The target is the plasmid stabilization system protein ParE, from an unclassified Imperialibacter.

Target sequence (residues written without a prefix): MGDTRTVVWSMESSKRIEEIKDFIRLKWTEKEVGMFLLDLRKFESIVKKFPYAYPSSPSVPEIRRAVISKHNSVVYQIDDNTVRVLTVFDNLKDNE

Starting antibody Fv (heavy chain H: and light chain L:, each numbered sequentially): VH: EVQLVESGGGLVKPGGSLKLSCTASGFTFSKKYMSWVRQTPEKRLEWVAFISPDGSETYYPDTVKGRFTISRDNAENTLYLQMSSLKSEDTAIYYCARSRGGAADYWGLGTTLTVSS VL: DIQMTQSPSSLSASLGGRVTITCKASQDIYAILAWYQHKPGKGPRLLIHYADELEPGIPSRFSGSGSGRDYSFSISNLEPEDVATYYCLQFQDVVSFGAGTKLELK

Backbone model:
């Protein structure tokens, strides 16, 4: 595609999104879940047009990391016609 | 059909230099990240370098950083690896590889570098 | 750096059989893992991308699975052309390969 790429969300990323939604519900409300989902939609709209807008992984250039909010980041890879979202995680809590 | 053909391997003394070449065909070379990967005598595979499609960004592991330089000539569909300050640990079969999403999806047959006194 | 522990180092199996190879990462790699087949005198061949996605043209008797730190690769209905060394690769950060598994048929 000339101007935009198809964004594909991996099974791993979908699993992580559900985990983050559940964590938000334990501490906050559905309003904060909605804000998280909006951050993901904003990320998607940016990256489908500007896949190189976010910095690469330190030593694997086709893997990119986007800080999408104070709390969350997205890891994705770029291909000829697609952006594949590989995972979503909490910026302060990527252990256990 | 995707083809990657390496050349330039040989026997070099420690401290020496050598430049490897890889000629690509069967795909739009200028649109692909490219890499070098080596196989040691112990049959281990080790990443050596990545280069962006336009050649403006290059990446290396600490083991070769400062000694190896990856480059490309998109007009000639050719990838290069300039190696200097060679050590015996650099003895390996060197593969030219096309990257797709960070993993190599096509590899050449390799060219052998031997670093020996 | 992310260490990949691949096992076993070698195995022997009968035609038509099934084998499983494992790779364990020193930390979560989020399924950012590939499996390669390498035969002497040839370049490695990508079989599986993102832990479980079969590459175009690769027979369905090859499969992969796993998440987190633990990943598996299986070949069913073993054929003579499957004699090779198999490697896992993580490419989440600072690419690293497993040590390889040499497969032989009896």
């Amino acid at each position: 595609m000339g101007d935009t790429r198809t964004v594909v969300w991996s099974m791993e990323s979908s699993k992580r999104i559900e985990e983050i939604k559940d964590f938000i519900r334990l501490k906050w409300t559905e309003k904060e879940v909605g804000m998280f989902l909006l951050d993901l939609r904003k990320f998607e709209s940016i990256v489908k047009k500007f896949p190189y807008a976010y910095p690469s992984s330190p030593s694997v250039p086709e893997i990119r990391r986007a800080v999408i909010s104070k709390h969350n980041s997205v890891v994705y890879q770029i291909d000829d016609n697609t952006v594949r979202v590989l995972t979503v995680f909490d910026n302060l809590k990527d252990n256990e | 059909e995707v083809q990657l053909v390496e050349s330039g391997g040989g026997l070099v003394k420690p401290g020496g230099s050598l430049k490897l070449s890889c000629t690509a065909s069967g795909f739009t070379f200028s649109k692909k990240y490219m890499s070098w990967v080596r196989q040691t005598p112990e049959k281990r595979l080790e990443w050596v370098a990545f280069i962006s499609p336009d050649g403006s960004e290059t990446y290396y592991p600490d083991t070769v950083k400062g000694r190896f330089t990856i480059s490309r000539d998109n007009a000639e569909n050719t990838l290069y690896l300039q190696m200097s300050s060679l050590k015996s640990e650099d003895t390996a079969i060197y593969y030219c590889a096309r990257s797709r999403g960070g993993a190599a999806d096509y590899w050449g047959l390799g060219t052998t570098l031997t670093v020996s006194s | 750096d992310i260490q990949m522990t691949q096992s076993p180092s070698s195995l022997s199996a009968s035609l038509g059989g099934r084998v499983t190879i494992t790779c364990k990462a020193s930390q979560d790699i989020y399924a950012i893992l590939a499996w390669y087949q390498h035969k002497p005198g040839k370049g490695p061949r990508l079989l599986i991308h993102y832990a479980d996605e079969l590459e175009p043209g690769i027979p369905s008797r090859f499969s992969g699975s796993g998440s987190g730190r633990d990943y598996s690769f299986s070949i069913s209905n073993l054929e003579p052309e499957d004699v090779a060394t198999y490697y896992c690769l993580q490419f989440q950060d600072v690419v690293s390969f497993g040590a390889g598994t040499k497969l032989e048929l009896k």

Every structure and binding outcome below is a computational prediction, not a measurement.

## Step 1: L:Y30F + L:Y50D

In CDR-L1, L:Y30 rested on target T87. In CDR-L2, L:Y50 hydrogen-bonded to Q77 and lay against Q77, R84 and L86. With both mutations applied, predicted binding was about the same, so the starting design remained the current lead.

L:F30 reached F89 as well as T87, and L:D50 traded the tyrosine's contacts for a salt bridge to R84. Elsewhere, the bridge from L:D28 to R16 disappeared. The gains and losses may simply have cancelled.

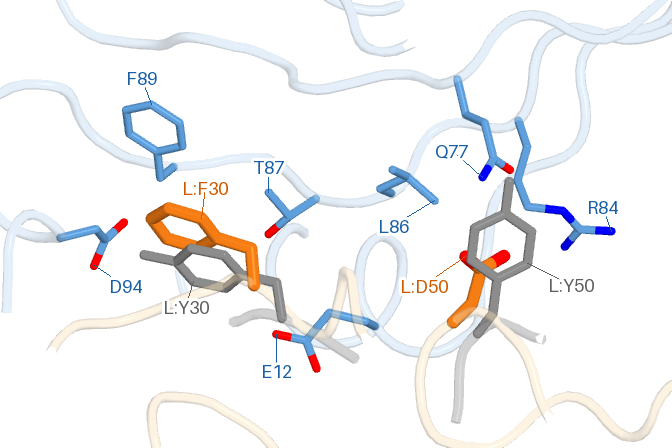
L:Y30F + L:Y50D near target Q77, R84, L86, T87 and F89, with old side chains gray, new ones orange and target residues blue. In every panel, a dashed line is a polar contact in that particular model; the text goes by what most predictions agree on, which may be fewer bonds.

## Step 2: L:I32K + L:Q92A

L:I32 in CDR-L1 packed against target L86, while L:Q92 in CDR-L3 only grazed S57, V60, I63 and R65. The pair was predicted to destabilize the complex severely and was dropped.

No reliable binding pose emerged, so there were no new contacts to interpret. Putting a charged lysine against a leucine is a plausible cause, though the alanine could also have contributed.

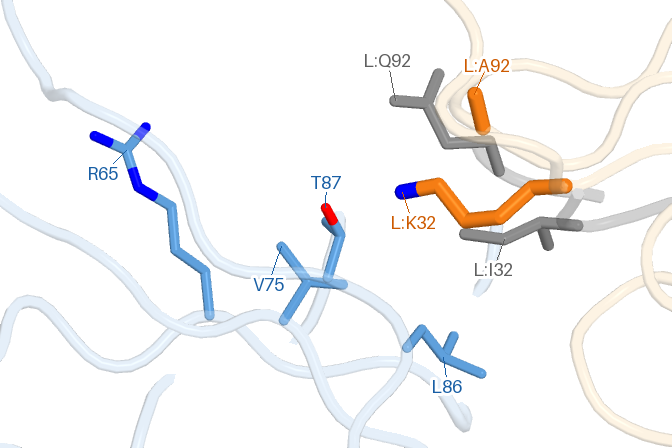
L:I32K + L:Q92A with target R65, V75, L86 and T87.

## Step 3: L:Y50G + L:Q92F

These mutations replaced the tyrosine lying on target Q77, R84 and L86 and the loosely engaged CDR-L3 glutamine. The modelled complex was likely tighter than the start, and this design became the current lead.

L:F92 settled onto V75, L:G50 made no consistent contact, and the backbone of H:G101 picked up a hydrogen bond to Q77. New hydrophobic packing on the target's strands may have outweighed the loss of the tyrosine, but neither mutation was tested alone.

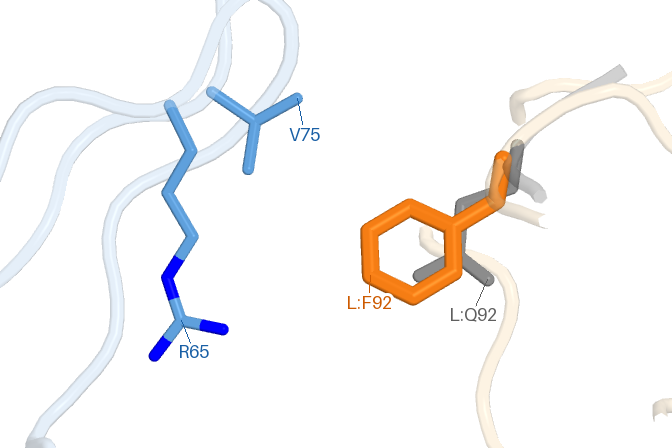
L:Q92F with target R65 and V75.

## Step 4: H:Y33F + H:Y59F

H:Y33 in CDR-H1 sat against target loop residues P61 and E62, and H:Y59 in CDR-H2 against P61. Removing both hydroxyls left predicted binding essentially unchanged, and the current lead stayed.

Both phenylalanines kept those contacts, and H:F33 also reached target Y52. In this background the rings apparently did most of the work, which suits a proline, since it stacks well against aromatic faces.

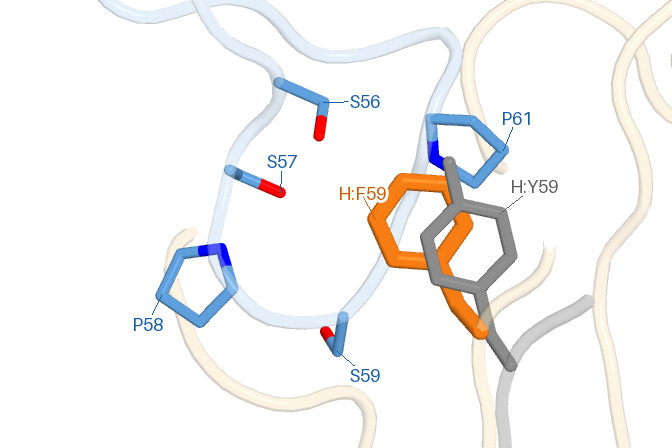
H:Y59F with target S56, S57, P58, S59 and P61.

## Step 5: L:F91Y + L:D93G

Within CDR-L3, L:F91 packed on target I63, and L:D93 at this point only brushed S57 and P58. The computed effect was a less stable complex, so neither mutation was kept.

L:Y91 still met I63, and L:G93 made a backbone hydrogen bond to S59, so the contacts do not explain the decline. A hydroxyl in a nonpolar spot or a floppier loop could be responsible.

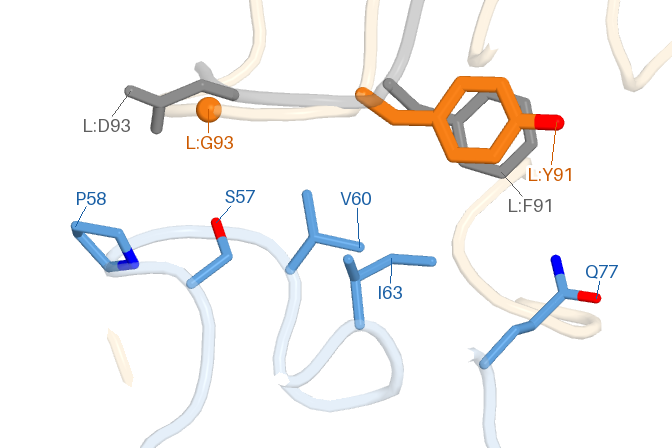
L:F91Y + L:D93G with target S57, P58, V60, I63 and Q77.

## Step 6: L:F92V + L:D93R

L:F92 lay on target V75, and its neighbour L:D93 was barely in reach of S57 and P58. The mutant complex was predicted to be looser than the current lead and was discarded.

L:V92 lost V75 and merely skimmed S57 and I63, while L:R93 found no firm partner. Valine was probably too short to replace the ring, and a positive charge in the vicinity of R65 may not have helped.

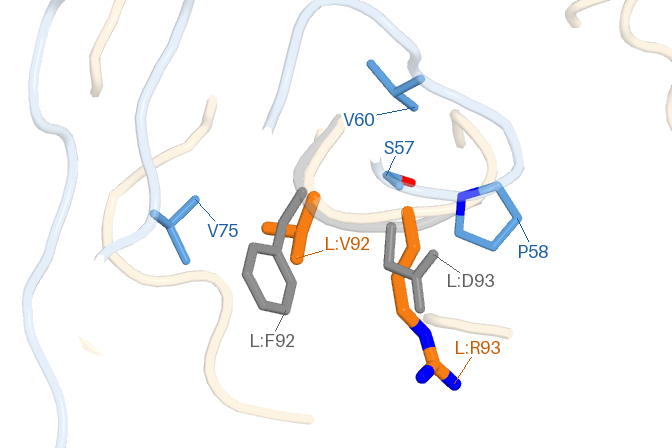
L:F92V + L:D93R with target S57, P58, V60 and V75.

## Step 7: H:S99G + L:V95P

H:S99 in CDR-H3 hydrogen-bonded to target E62, and L:V95 in CDR-L3 made marginal contact with V60. Together the mutations were predicted to strengthen binding, and both went into the current lead.

H:G99 gave up the hydrogen bond, but L:P95 packed onto V60. L:D93 now hydrogen-bonded to S59, and L:F92 moved off V75 and gained a backbone hydrogen bond to R65. Proline may have held CDR-L3 in a more complementary shape, enough to offset losses that included the salt bridge from H:K32 to D80.

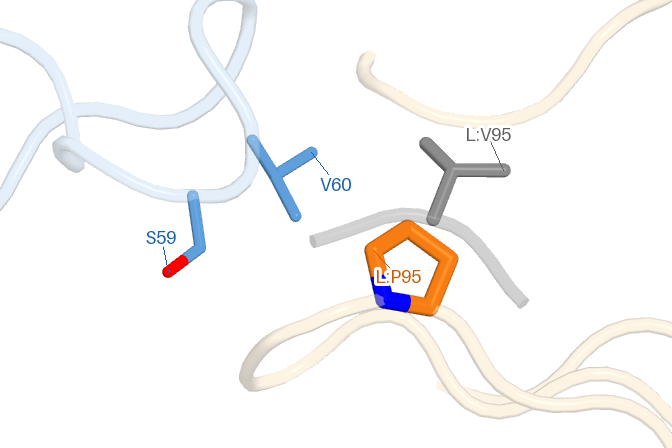
L:V95P with target S59 and V60.

## Step 8: L:Y30V + L:V94T

L:Y30 by now spanned target R16, T87 and F89, whereas L:V94 in CDR-L3 hardly reached S59. The predicted outcome was a strongly destabilized complex, and the pair was rejected.

L:V30 held on to T87 alone. L:T94 hydrogen-bonded to S59, but L:D93 lost its own bond to that serine, and L:A31 came away from E12. New heavy-chain salt bridges to D79 and D80 did not compensate. A small side chain at L:30 probably cannot bridge the target's helix and strand.

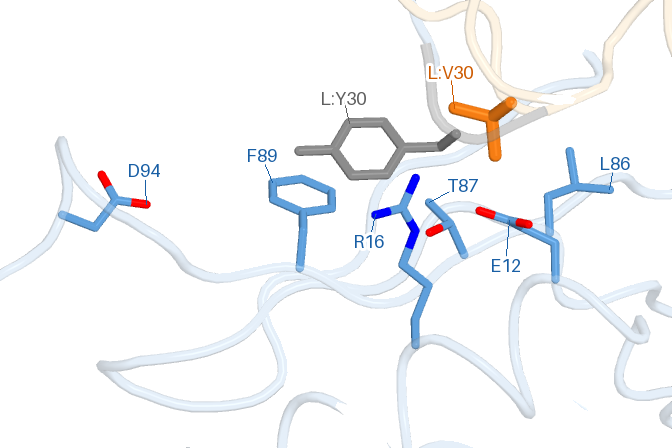
L:Y30V with target E12, R16, L86, T87, F89 and D94.

## Step 9: H:E57Q + L:F92W

H:E57 in CDR-H2 had no stable contact. L:F92 lay against target R65 and bonded to it through its backbone. The resulting complex was likely looser in the model, so the current lead stood.

L:W92 kept both interactions and added V75, while H:Q57 grazed P61. However, H:Y59 slid from P58 and P61 to S59. The bulkier ring may have shifted the overall fit, although the lost negative charge could also matter.

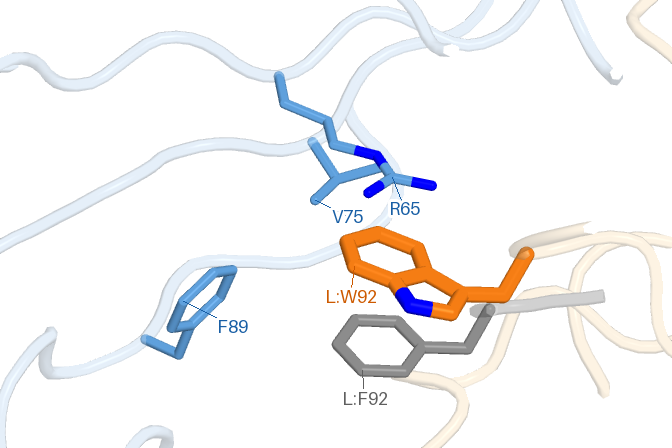
L:F92W with target R65, V75 and F89.

## Step 10: H:F50I + L:D28E

H:F50 in CDR-H2 packed on target P61, and L:D28 in CDR-L1 formed a salt bridge with R16. With these mutations, binding was expected to weaken, and they were not retained.

H:I50 touched S59 instead, and H:Y59 also left P61. L:E28 made no lasting contact despite having the same charge, and the packing of L:Y30 on R16 and L:A31 on E12 vanished. Weaker holds on both the proline and the helix probably account for the result.

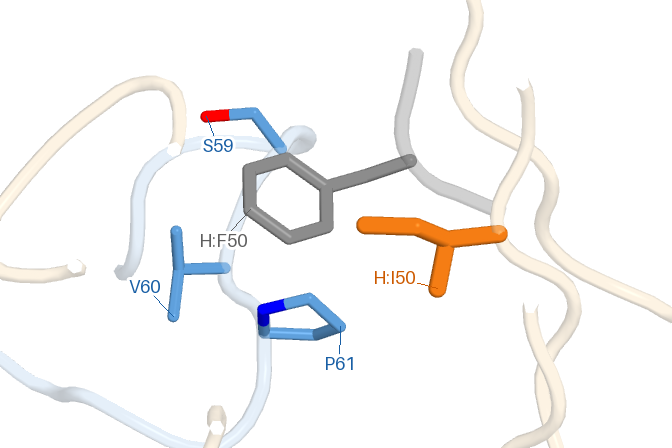
H:F50I with target S59, V60 and P61.

## Step 11: H:R100K + L:G50Y

H:R100 in CDR-H3 only skimmed target E62, and L:G50, introduced in step 3, had no steady partner. The pair was predicted to stabilize the complex and became the current lead.

H:K100 remained peripheral, while the restored L:Y50 again hydrogen-bonded to Q77 and covered R84 and L86. H:Y33 also gained a bond to the P61 backbone, and H:E57 one to S56. Tyrosine suits this mixed polar and nonpolar patch, which suggests that step 3 had owed its gain to L:F92 rather than to the glycine.

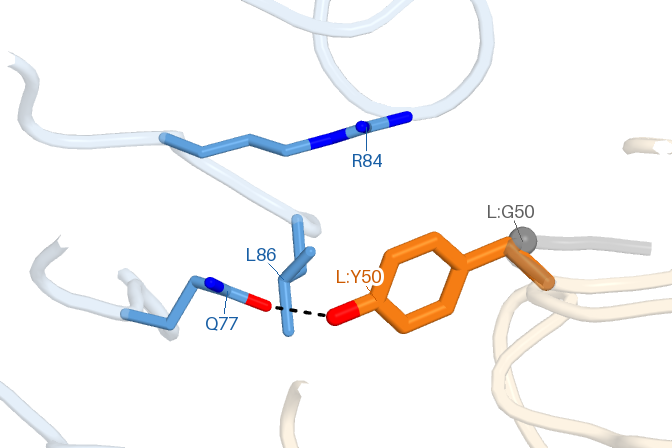
L:G50Y with target Q77, R84 and L86.

## Step 12: H:G99A + L:A31G

H:G99 lay just within reach of target E62, and L:A31 in CDR-L1 packed against E12 on the helix. The modelled complex was much looser than the current lead, and both mutations were dropped.

H:A99 added no contact, L:G31 lost E12, and the recently gained hydrogen bonds from H:Y33 and H:E57 disappeared. Either methyl group could have mattered, one by crowding CDR-H3 and the other by leaving a gap at the helix.

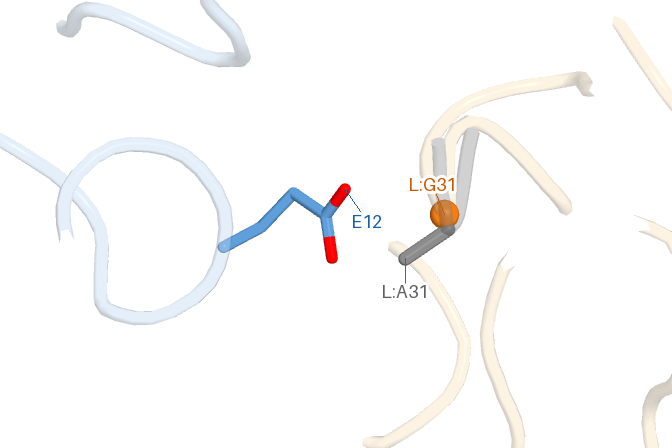
L:A31G with target E12.

## Step 13: H:G99P + H:A103M

Both of these small CDR-H3 residues were at the fringe of target E62. Replacing them weakened predicted binding, and the current lead was kept.

H:P99 stayed marginal and H:M103 found no consistent contact. As in step 12, the bonds from H:Y33 to P61 and from H:E57 to S56 were lost. With serine, alanine and proline all appearing in the less favored design of their comparisons, glycine may fit H:99 best, though each had a second mutation alongside.

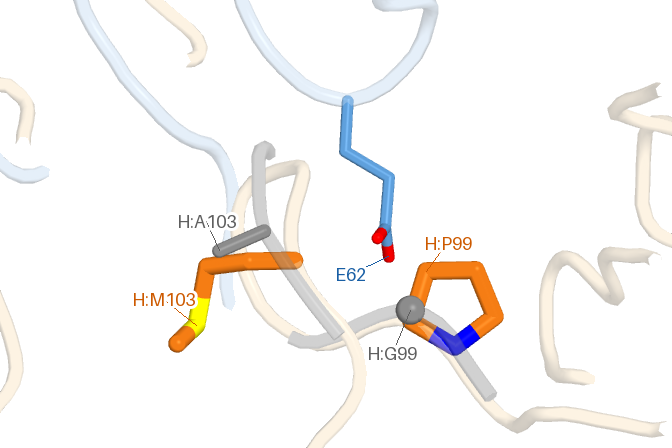
H:G99P + H:A103M with target E62.

## Step 14: H:A103K + L:D93V

H:A103 had only slight contact with target E62, while L:D93 hydrogen-bonded to S59. The computed outcome was a large loss of stability, so the pair was set aside.

H:K103 formed no salt bridge with E62 and only brushed Q77. L:V93, which has no side-chain acceptor, merely skimmed S59 and V60. Losing a hydrogen bond while bringing in an unpaired charge was probably costly.

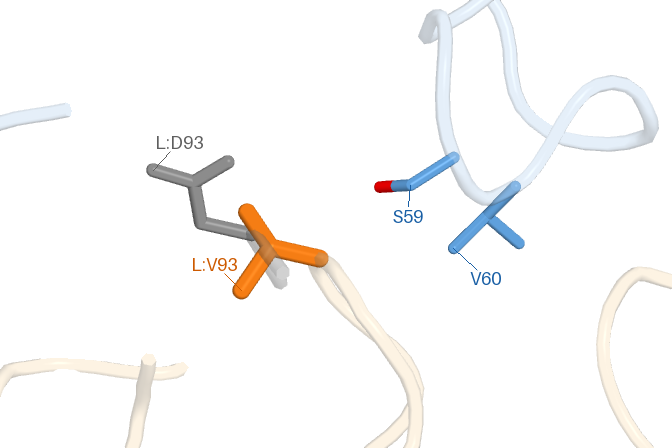
L:D93V with target S59 and V60.

## Step 15: H:Y33W + L:D93E

H:Y33 packed on target P61 and E62 and bonded to the P61 backbone, and L:D93 held S59. This complex was predicted to be looser than the current lead and was not carried forward.

H:W33 kept the packing but lost the hydrogen bond. L:E93 lost its bond to S59, as did the L:V94 backbone. Since glutamate preserves the charge, the aspartate's shorter reach may be what suits this loop.

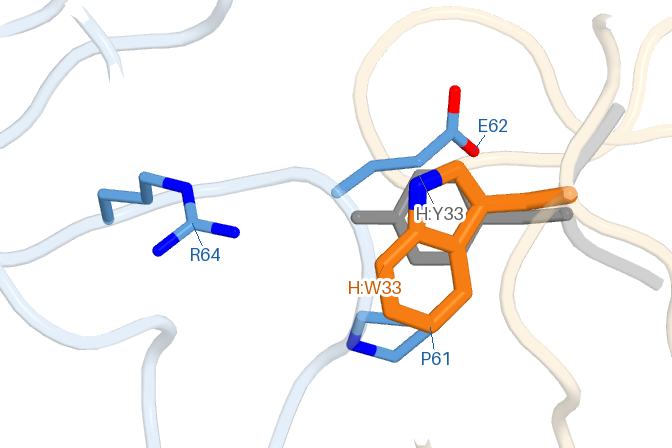
H:Y33W with target P61, E62 and R64.

## Step 16: H:Y33V + L:F91W

H:Y33 was again the residue on target P61 and E62, and L:F91 now touched V60 and I63 only lightly. With both mutations, predicted binding weakened sharply, and the current lead stayed.

H:V33 still touched P61 and E62 but made no hydrogen bond. L:W91 packed on V60 and I63, while H:E57 lost S56. Phenylalanine had been tolerated at H:33, so losing the ring, or crowding from the tryptophan, seems a better explanation than the hydroxyl alone.

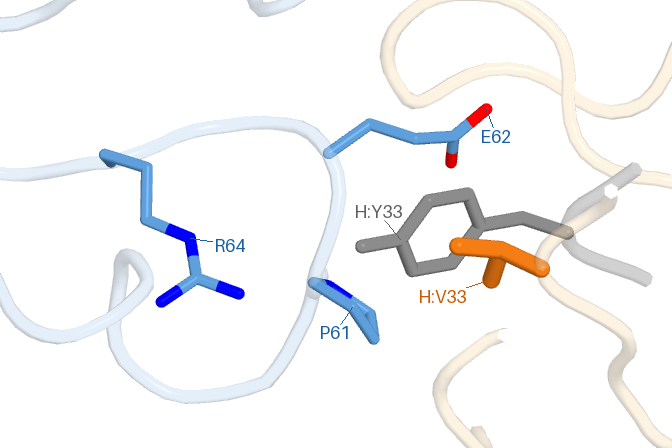
H:Y33V with target P61, E62 and R64.

## Step 17: L:Y30W + L:Y50L

L:Y30 covered target R16, T87 and F89 and hydrogen-bonded to target D94. L:Y50 bonded to Q77 and rested on R84 and L86. The mutations were predicted to destabilize the complex greatly and were rejected.

L:W30 lost F89 and the hydrogen bond, L:L50 retained only L86, and the salt bridge from L:D28 to R16 broke. Earlier designs had managed without either tyrosine, so the trouble may have been an oversized ring at L:30 combined with thinner coverage at L:50.

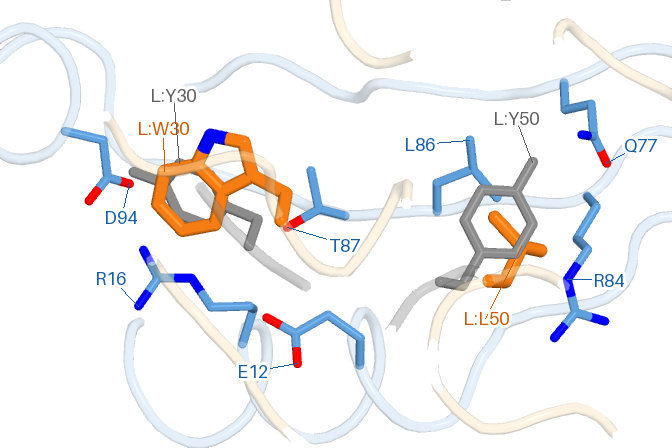
L:Y30W + L:Y50L with target R16, Q77, R84, L86, T87 and D94.

## Step 18: H:F50V + L:A31N

H:F50 packed against target V60 and P61, and L:A31 against E12. The modelled complex was likely tighter than the current lead, and both mutations were kept.

H:V50 retained P61, unlike the isoleucine of step 10, and L:N31 stayed on E12. No new contact accounts for the gain. Valine may have eased crowding, or asparagine may better suit the polar helix surface.

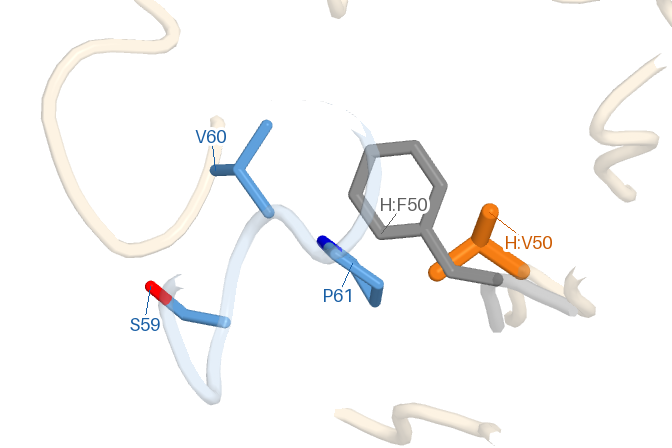
H:F50V with target S59, V60 and P61.

## What this target wants from a binder

The best design came from step 18 and was predicted to bind far better than the start, with a confidently modelled interface. It carried H:F50V + H:S99G + H:R100K + L:A31N + L:Q92F + L:V95P.

Final sequence: VH: EVQLVESGGGLVKPGGSLKLSCTASGFTFSKKYMSWVRQTPEKRLEWVAVISPDGSETYYPDTVKGRFTISRDNAENTLYLQMSSLKSEDTAIYYCARGKGGAADYWGLGTTLTVSS VL: DIQMTQSPSSLSASLGGRVTITCKASQDIYNILAWYQHKPGKGPRLLIHYADELEPGIPSRFSGSGSGRDYSFSISNLEPEDVATYYCLQFFDVPSFGAGTKLELK

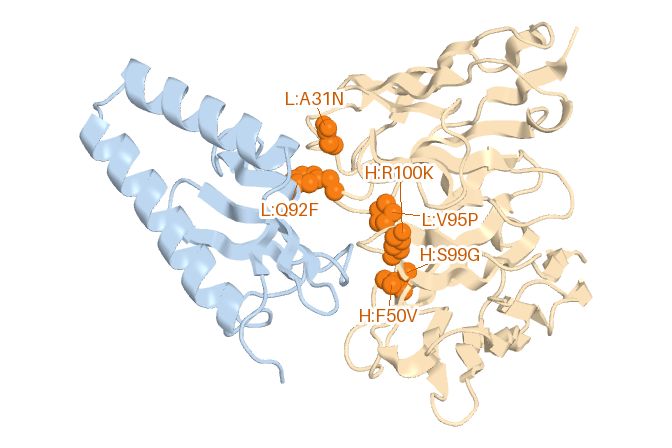
The whole final complex, with the target pale blue, the binder pale orange and side chains that differ from the start as orange spheres.

On the target loop from S56 to I63, the predictions favored close packing backed by short hydrogen bonds. That meant tyrosine or phenylalanine at H:33 and H:59 plus valine at H:50 around P61, L:F91 on V60 and I63, and L:P95 on V60. L:D93 and the L:V94 backbone held S59, and H:E57 held S56. E62 was bound by the backbones of H:G101 and H:G102, with small residues preferred at H:99 and H:103.

On the strands and helix, they favored L:Y30 across R16, T87 and F89, L:Y50 across Q77, R84 and L86, L:F92 on R65 and F89, and hydrophobic L:I32 on L86. L:N31 sat on E12, and acidic L:D28 and L:E53 paired with R16 and R84.

Mutations always came in pairs, so individual blame is uncertain. Still, the predictions argued against tryptophan or valine in place of the rings at H:33, L:30 and L:92, a larger ring at L:91, lysine at L:32 or H:103, glycine at L:31, and lengthening or replacing the aspartates at L:28 and L:93.